Student: A phenylalanine sits amid arginines at this site on an HTH hxlR-type domain-containing protein from unclassified Brevundimonas. What suits such a surface?

The target: MDTASHHHFHPVDRRVQAGECVVDAALDLIGGKWKGMIVYQLLSAESLRFNALKRHVGDITQRMLTKQLRELEDAGLVSRTVYAEVPPRVEYRLTQAGRGLAPVVAALRDWGETHLRLRATEDAT

The starting nanobody: EVQLVESGGGLVQAGGSLRLSCVASGIDVDLEHMAWYRQPPGNERDWVATIIRDETFYADSVKGRFTVSRDNAKNTLYLQMNSLEPEDTATYYCWDDFLEIWGQGTLVTVSS

The predicted pose of the binder on its target:
């Protein structure tokens, strides 16, 4: 069974009613301080070990990254693979549904380049 | 600060049992990928057992004799060692793979 067996979001329920509800549901799945950056980093690499992902995300504690990854797994956007090596190795990657966020992340990046980077550059001068 | 503190080591006769404990502090969710290693006298540190969420993994040399488990309420990792052999003599270390942190170790000596 694919860990992203719901590569489209969950079947219709009370939280997914209208177009506005779908946007709210999507924001609930990826919103917050860290989830967008985690998805962004996993789009940039095929898979990452926990410590490598922590370094890429930056100023995040282990406790917080673990929580975020579990939430993204529960949302069906991230999968965890245990390689049966000696000792075992664990890597994280986006599911098919998670990879479907690539255009969303690209749009946020493009918007940010236009509206946020210019301001950040001016502040840094 | 994250700390891992092992205990429960000691001297035991071959065929005996011991339970090692590793109390973690500063991490609640970090028990997700925890392991036990051991360093026999004069040798390198060898992997013993790993627990990843609800899955457990064992080195061939301990499979069937050792059981790794944890109690999240006590934030403690356990290693139950049964049917101990002299070859199991080592300092046993708790390891957090996520932070790459070792405990200080607890000595287990198995006598003939």
């Amino acid at each position: 069974m694919d860990t992203a067996s719901h590569h489209h979001f969950h079947p219709v329920d009370r939280r997914v009613q209208a177009g506005e509800c779908v946007v709210d549901a999507a924001l609930d799945l990826i919103g917050g301080k860290w989830k967008g950056m985690i998805v962004y980093q996993l789009l940039s690499a095929e898979s990452l070990r926990f410590n490598a992902l922590k370094r890429h995300v930056g100023d995040i504690t282990q406790r917080m990254l673990t929580k975020q990854l579990r939430e993204l797994e529960d949302a069906g956007l991230v999968s965890r693979t245990v390689y049966a090596e000696v000792p075992p190795r664990v890597e994280y990657r986006l599911t098919q549904a998670g990879r479907g966020l690539a255009p969303v992340v690209a749009a946020l990046r493009d918007w940010g380049e236009t509206h946020l980077r210019l301001r950040a550059t001016e502040d840094a001068t | 600060e994250v700390q891992l503190v092992e205990s429960g080591g000691g001297l035991v006769q071959a065929g005996g049992s011991l339970r090692l404990s590793c109390v973690a502090s500063g991490i609640d969710v970090d028990l997700e990928h925890m392991a036990w290693y051991r360093q026999p006298p004069g040798n390198e540190r060898d992997w013993v057992a790993t627990i990843i969420r609800d899955e457990t993994f064992y080195a061939d040399s301990v499979k069937g004799r050792f059981t790794v488990s944890r109690d999240n309420a006590k934030n403690t990792l356990y290693l139950q060692m049964n049917s101990l052999e002299p070859e199991d003599t080592a300092t046993y270390y708790c390891w957090d793979d996520f932070l790459e942190i070792w405990g200080q170790g607890t000595l287990v000596t198995v006598s003939s």

Tutor: Every structure and binding effect we discuss is inferred by computation, not observed. Numbering runs sequentially along each chain, without an antibody scheme. Each candidate is compared with the reference, the best design so far.

Student: The binder's Asp97, in CDR3, forms a salt bridge with target Arg49. How does glutamine in place of Asp97 affect the favourability of binding?

Tutor: It is predicted to fall sharply. No reliable bound arrangement emerges, so the need for a negative charge is only an inference.

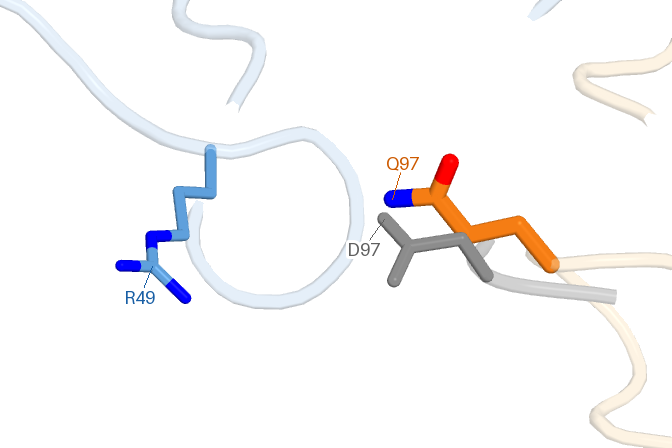
Glutamine in place of Asp97 near target Arg49, with the old side chain gray, the new one orange and target residues blue. Dashes in these pictures mark polar contacts in a single prediction; a bond that most other predictions lack is treated as absent in the text.

Student: Thr50 in CDR2 rests against target Pro88. Does serine in place of Thr50 make a weaker or stronger partner?

Tutor: Stronger, by prediction, and this becomes the reference. Serine keeps that contact, while binder Asp28, Val29 and Arg53 gain contacts with target Thr61, Arg63 and Arg70, respectively. Shedding a methyl group may let the binder settle closer.

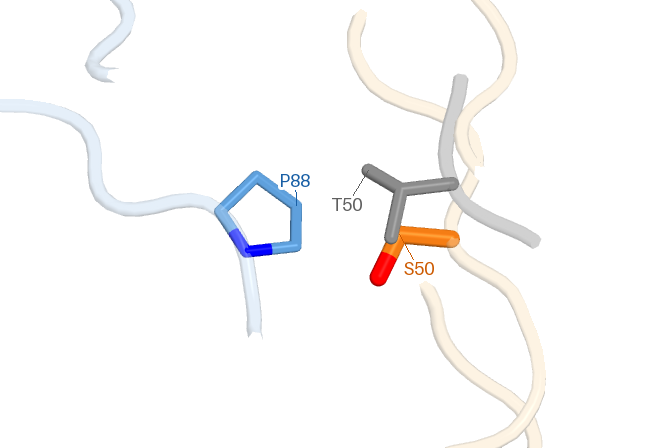
Serine in place of Thr50, with target Pro88.

Student: His33 in CDR1 grazes target Pro88 and Val90. Should asparagine in place of His33 go into affinity maturation?

Tutor: Not on this showing; modelled binding weakens. Asparagine grazes only Val90. Binder Asp28 gains a salt bridge to target Arg63, but CDR1 loses hydrogen bonds to target Gln62 and Arg63, suggesting an unfavourable loop shift.

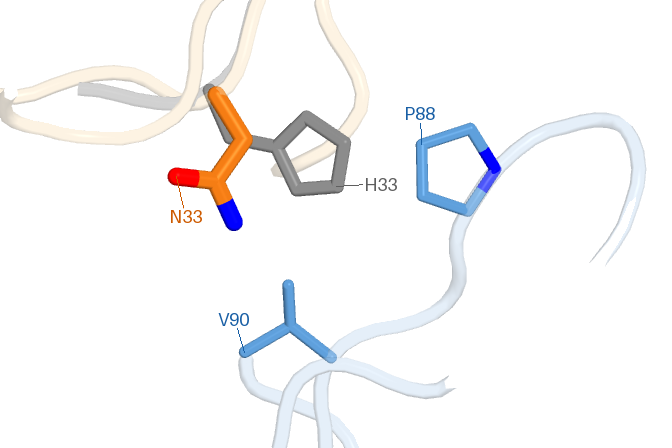
Asparagine in place of His33, with target Pro88 and Val90.

Student: The binder's Val29 has a backbone hydrogen bond with target Arg63. Is isoleucine in place of Val29 likely to hurt?

Tutor: No, the predicted interaction stays about the same, and the reference stands. The bond persists, presumably indifferent to a slightly larger side chain.

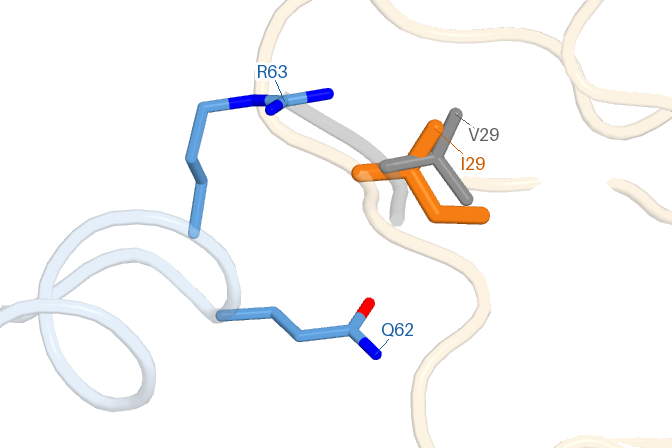
Isoleucine in place of Val29, with target Gln62 and Arg63.

Student: Binder Asp30 hydrogen-bonds to target Gln62 and Thr66, while binder Arg53 pairs with target Glu73 and lies against Arg70 and Arg80. Do asparagine in place of Asp30 and methionine in place of Arg53 improve or spoil binding?

Tutor: Together they are predicted to spoil it badly. Asparagine keeps the hydrogen bond to Thr66 but loses that to Gln62. Methionine still touches both arginines and removes the crowding of like charges, but forfeits the salt bridge. Either loss could be responsible.

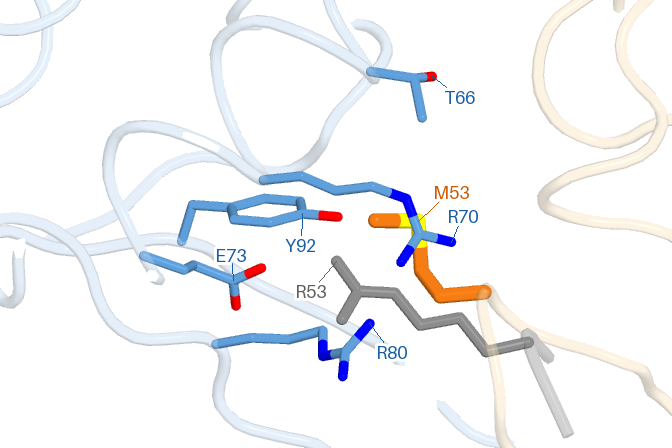
Methionine in place of Arg53, with target Arg70, Glu73 and Arg80.

Student: Binder Glu32 touches target Thr66 and pairs with Arg70; binder Ser50 meets target Pro88. How does binding respond to tyrosine in place of Glu32 plus threonine in place of Ser50?

Tutor: Its computed favourability drops steeply. Tyrosine only skims the target, without the salt bridge, and threonine still meets Pro88. Losing the charge probably matters, but this candidate also undoes the helpful serine.

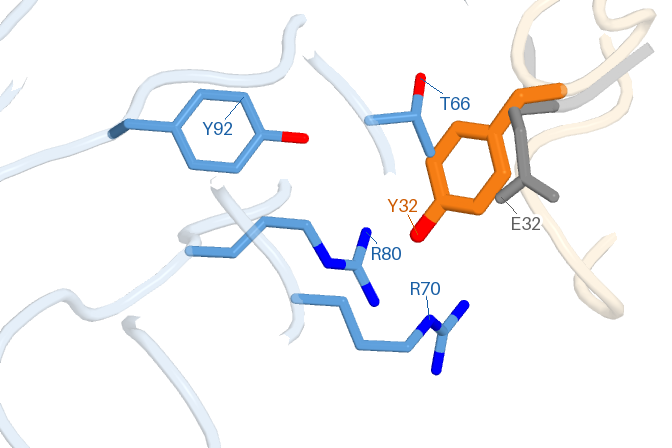
Tyrosine in place of Glu32, with target Thr66, Arg70, Arg80 and Tyr92.

Student: Taking that partner of target Arg70 alone, does lysine in place of Glu32 give a weaker or stronger binder?

Tutor: Much weaker, the prediction says, with no dependable placement on the target. A positive charge facing arginine plausibly turns attraction into repulsion.

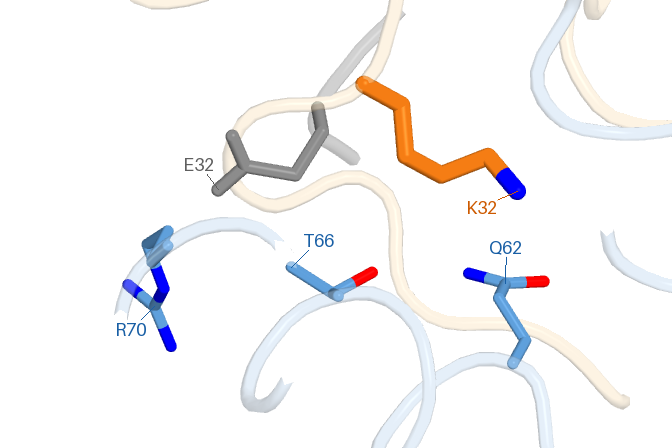
Lysine in place of Glu32, with target Gln62, Thr66 and Arg70.

Student: Glu100 in CDR3 hydrogen-bonds to target Asn51. Is serine in place of Glu100 worth carrying forward?

Tutor: No, it greatly undermines modelled binding. Serine hardly reaches Asn51, probably being too short, and CDR1 loses hydrogen bonds to target Gln62 and Arg63 despite gaining other contacts.

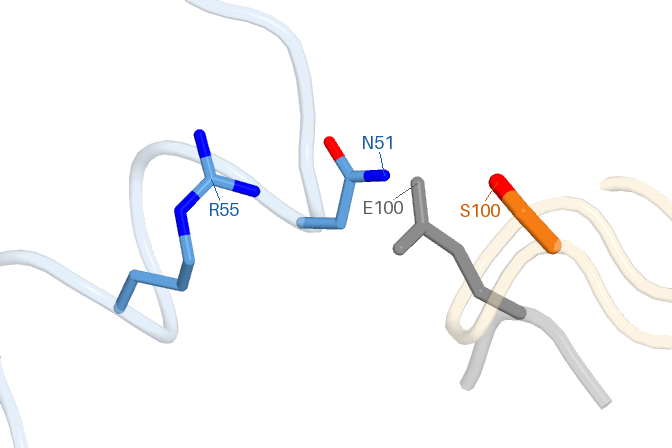
Serine in place of Glu100, with target Asn51 and Arg55.

Student: Glu55 in CDR2 only brushes target Val82. Would tyrosine in place of Glu55 hurt the interaction?

Tutor: Yes, it is expected to hurt severely. Tyrosine finds no lasting contact, and the contacts don't explain so large an effect.

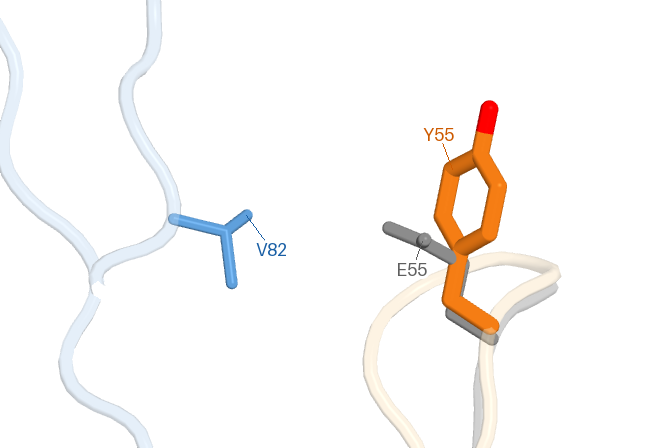
Tyrosine in place of Glu55, with target Val82.

Student: Back at the salt bridge with target Arg49, does threonine in place of Asp97 tend to improve or spoil binding?

Tutor: It spoils predicted binding by a wide margin. Threonine merely grazes target Asn51, and the bridge is gone. Two neutral replacements now suggest that the charge matters.

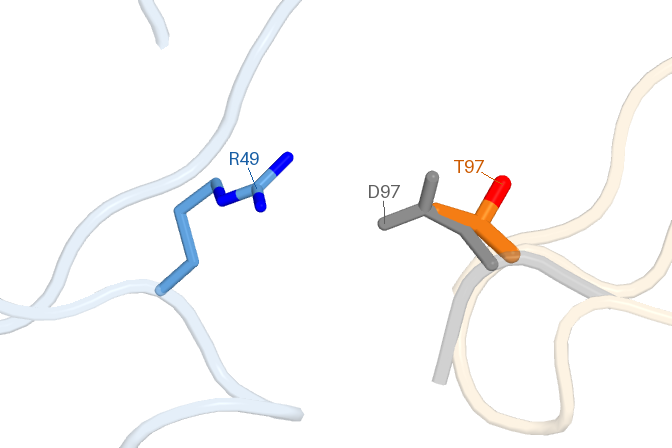
Threonine in place of Asp97, with target Arg49.

Student: Phe98 in CDR3 leans on target Phe50 and Gln62. What does asparagine in place of Phe98 do to the favourability of binding?

Tutor: It goes up in the model, making this the reference. Asparagine still meets Phe50, and its backbone hydrogen-bonds to that of target Asn51, although binder Glu100 loses its bond there. Binder Asp30 and Asp96 gain bonds to Gln62. The smaller, polar residue may let the loop fit more closely.

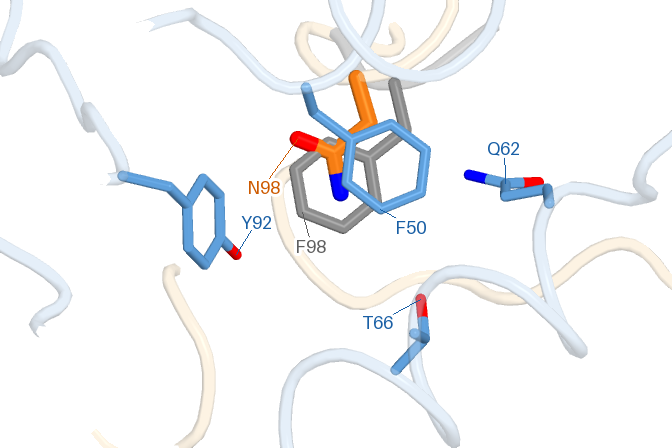
Asparagine in place of Phe98, with target Phe50, Gln62, Thr66 and Tyr92.

Student: Binder Arg53 pairs with target Glu73, and binder Leu99 now touches target Lys54 and Gln62. With tryptophan in place of Arg53 and tyrosine in place of Leu99, is the candidate weaker or stronger?

Tutor: Far weaker, as computed. Tryptophan lies against target Arg70, Arg80 and Tyr92 but cannot form the salt bridge, while tyrosine keeps only Gln62. Lost charge or added bulk could explain it; neither change is isolated.

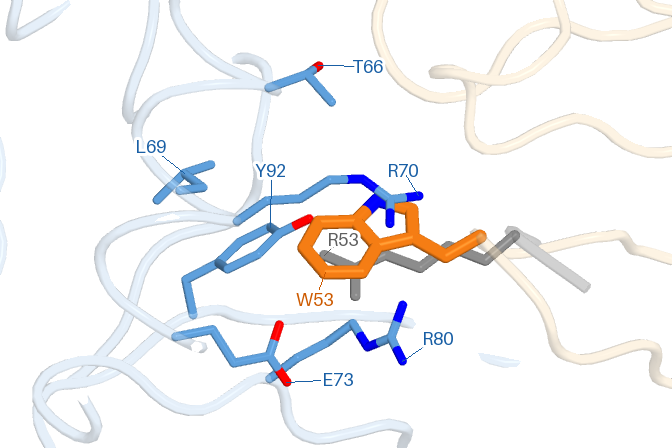
Tryptophan in place of Arg53, with target Arg70, Glu73, Arg80 and Tyr92.

Student: Binder Val29 now just skims target Gln62 and Arg63. Should alanine in place of Val29 go forward?

Tutor: It is optional; predicted binding is about level, so the reference keeps valine. Alanine makes a backbone hydrogen bond with Arg63, while other bonds come and go, perhaps cancelling out.

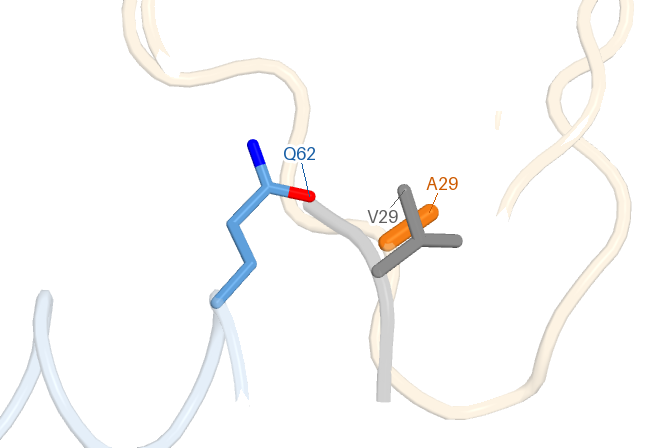
Alanine in place of Val29, with target Gln62.

Student: Binder Ser50 sits against target Pro88. Is lysine in place of Ser50 likely to do harm?

Tutor: Yes, a great deal, by prediction. Lysine hydrogen-bonds to the Pro88 backbone, but CDR1 loses backbone bonds with target Gln62 and Arg63. As with threonine, extra size may disturb how the binder sits.

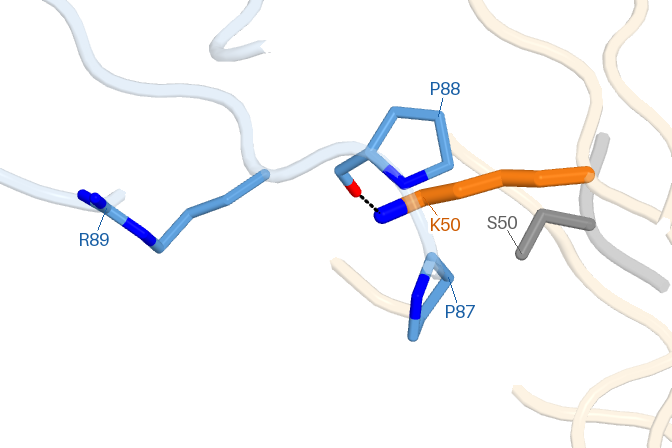
Lysine in place of Ser50, with target Pro87, Pro88 and Arg89.

Student: Target Gln62 is grazed by binder Val29 and hydrogen-bonded by binder Asp96. Do isoleucine in place of Val29 and glutamate in place of Asp96 improve or spoil things?

Tutor: They tend to spoil modelled binding. Both keep those contacts, but binder Asp30 loses hydrogen bonds to target Gln62 and Thr66. Isoleucine is neutral in the earlier reference, so the longer acid is the likelier cause, though it is not tested alone.

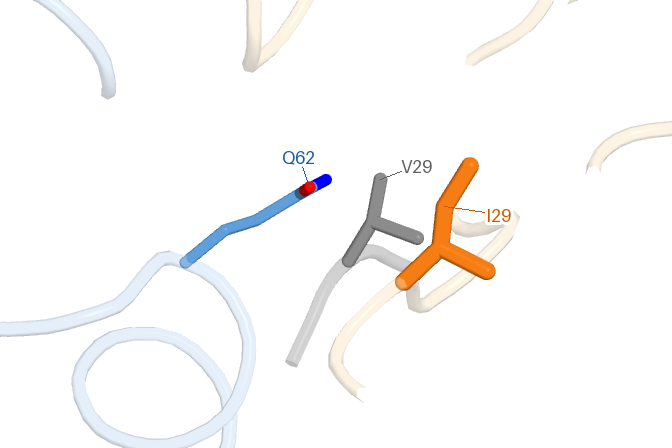
Isoleucine in place of Val29, with target Gln62.

Student: Binder Asp30 bonds to target Gln62 and Thr66, and binder Asn98 meets target Phe50 and Asn51. How do tyrosine in place of Asp30 and lysine in place of Asn98 affect binding?

Tutor: Its predicted favourability plunges. Tyrosine loses those bonds and only brushes target Arg70. Lysine keeps Phe50 and bonds to Thr66, but gives up the Asn51 backbone bond. Either could disrupt this polar network.

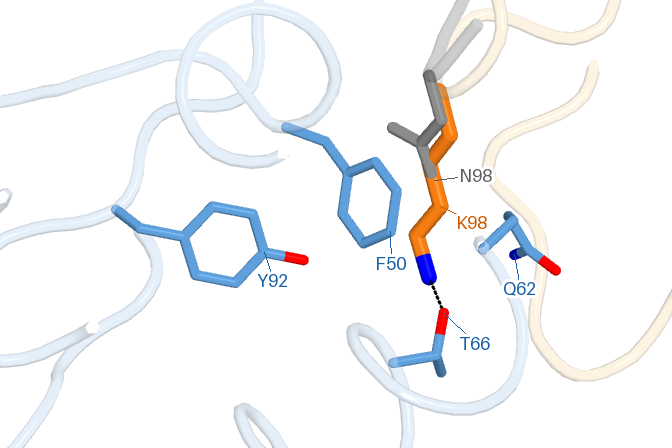
Lysine in place of Asn98, with target Phe50, Gln62, Thr66 and Tyr92.

Student: Given valine's light touch on target Gln62 and Arg63, does tyrosine in place of Val29 make a weaker or stronger partner?

Tutor: Apparently neither, in the model, and the reference holds. Tyrosine rests on Gln62 and makes a backbone bond with Arg63. Binder Asp30 trades hydrogen bonds for a salt bridge with Arg63, possibly an even exchange.

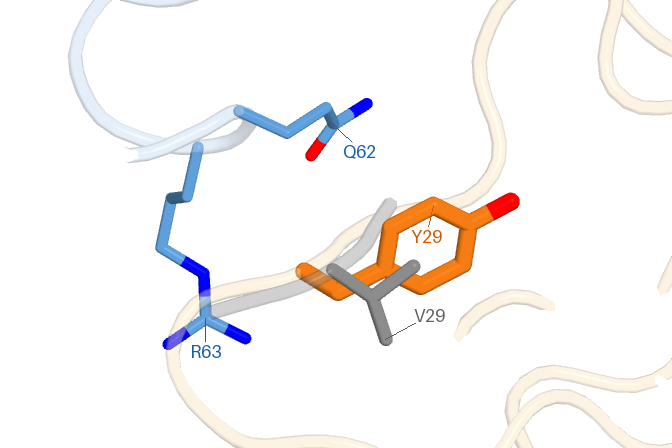
Tyrosine in place of Val29, with target Gln62 and Arg63.

Student: Binder Asp28 touches target Thr61 and bonds backbone to backbone with Arg63, while binder His33 now rests on target Val90. Should glycine in place of Asp28 and asparagine in place of His33 go into affinity maturation?

Tutor: Yes, together they boost predicted binding and become the reference. Glycine's backbone bonds to those of target Gln62 and Arg63, while asparagine only grazes Val90. Glycine's flexibility may allow that fit. Asparagine alone is harmful in the earlier reference, which points to glycine, but the two may depend on each other.

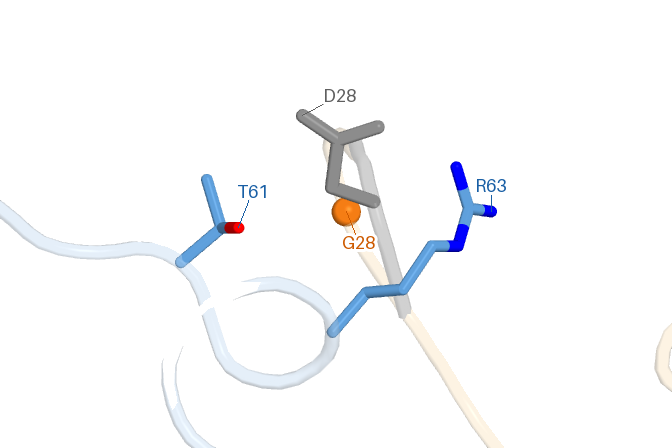
Glycine in place of Asp28, with target Thr61 and Arg63.

Student: Which design is best overall?

Tutor: That one, predicted to bind far better than the start. It carries Gly28, Asn33, Ser50 and Asn98.

Its sequence: EVQLVESGGGLVQAGGSLRLSCVASGIGVDLENMAWYRQPPGNERDWVASIIRDETFYADSVKGRFTVSRDNAKNTLYLQMNSLEPEDTATYYCWDDNLEIWGQGTLVTVSS

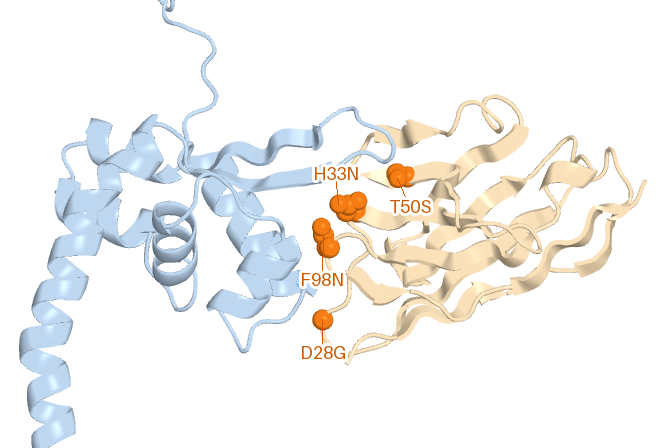
The whole final complex, with the target pale blue, the binder pale orange and side chains that differ from the start as orange spheres.

Student: So what does this target want from a binder?

Tutor: The predictions favour acids facing its arginines: binder Glu32 at target Arg70, and binder Asp97 and Glu100 at target Arg49, with Glu100 also touching target Asn51. They support keeping binder Arg53 opposite target Glu73, and binder Asp30 and Asp96 at target Gln62, though that evidence comes from paired changes. Binder Trp47, Ile52 and Phe57, never varied, cover the hydrophobic patch around target Pro88.

On the binder, they also favour compact residues that seem to permit backbone hydrogen bonds: serine at 50, asparagine at 98, and glycine at 28 together with asparagine at 33. Position 29 tolerates several sizes. They disfavour a long side chain at 50, a positive charge at 32, and giving up the acids at 97, 100 or even the lightly touching 55.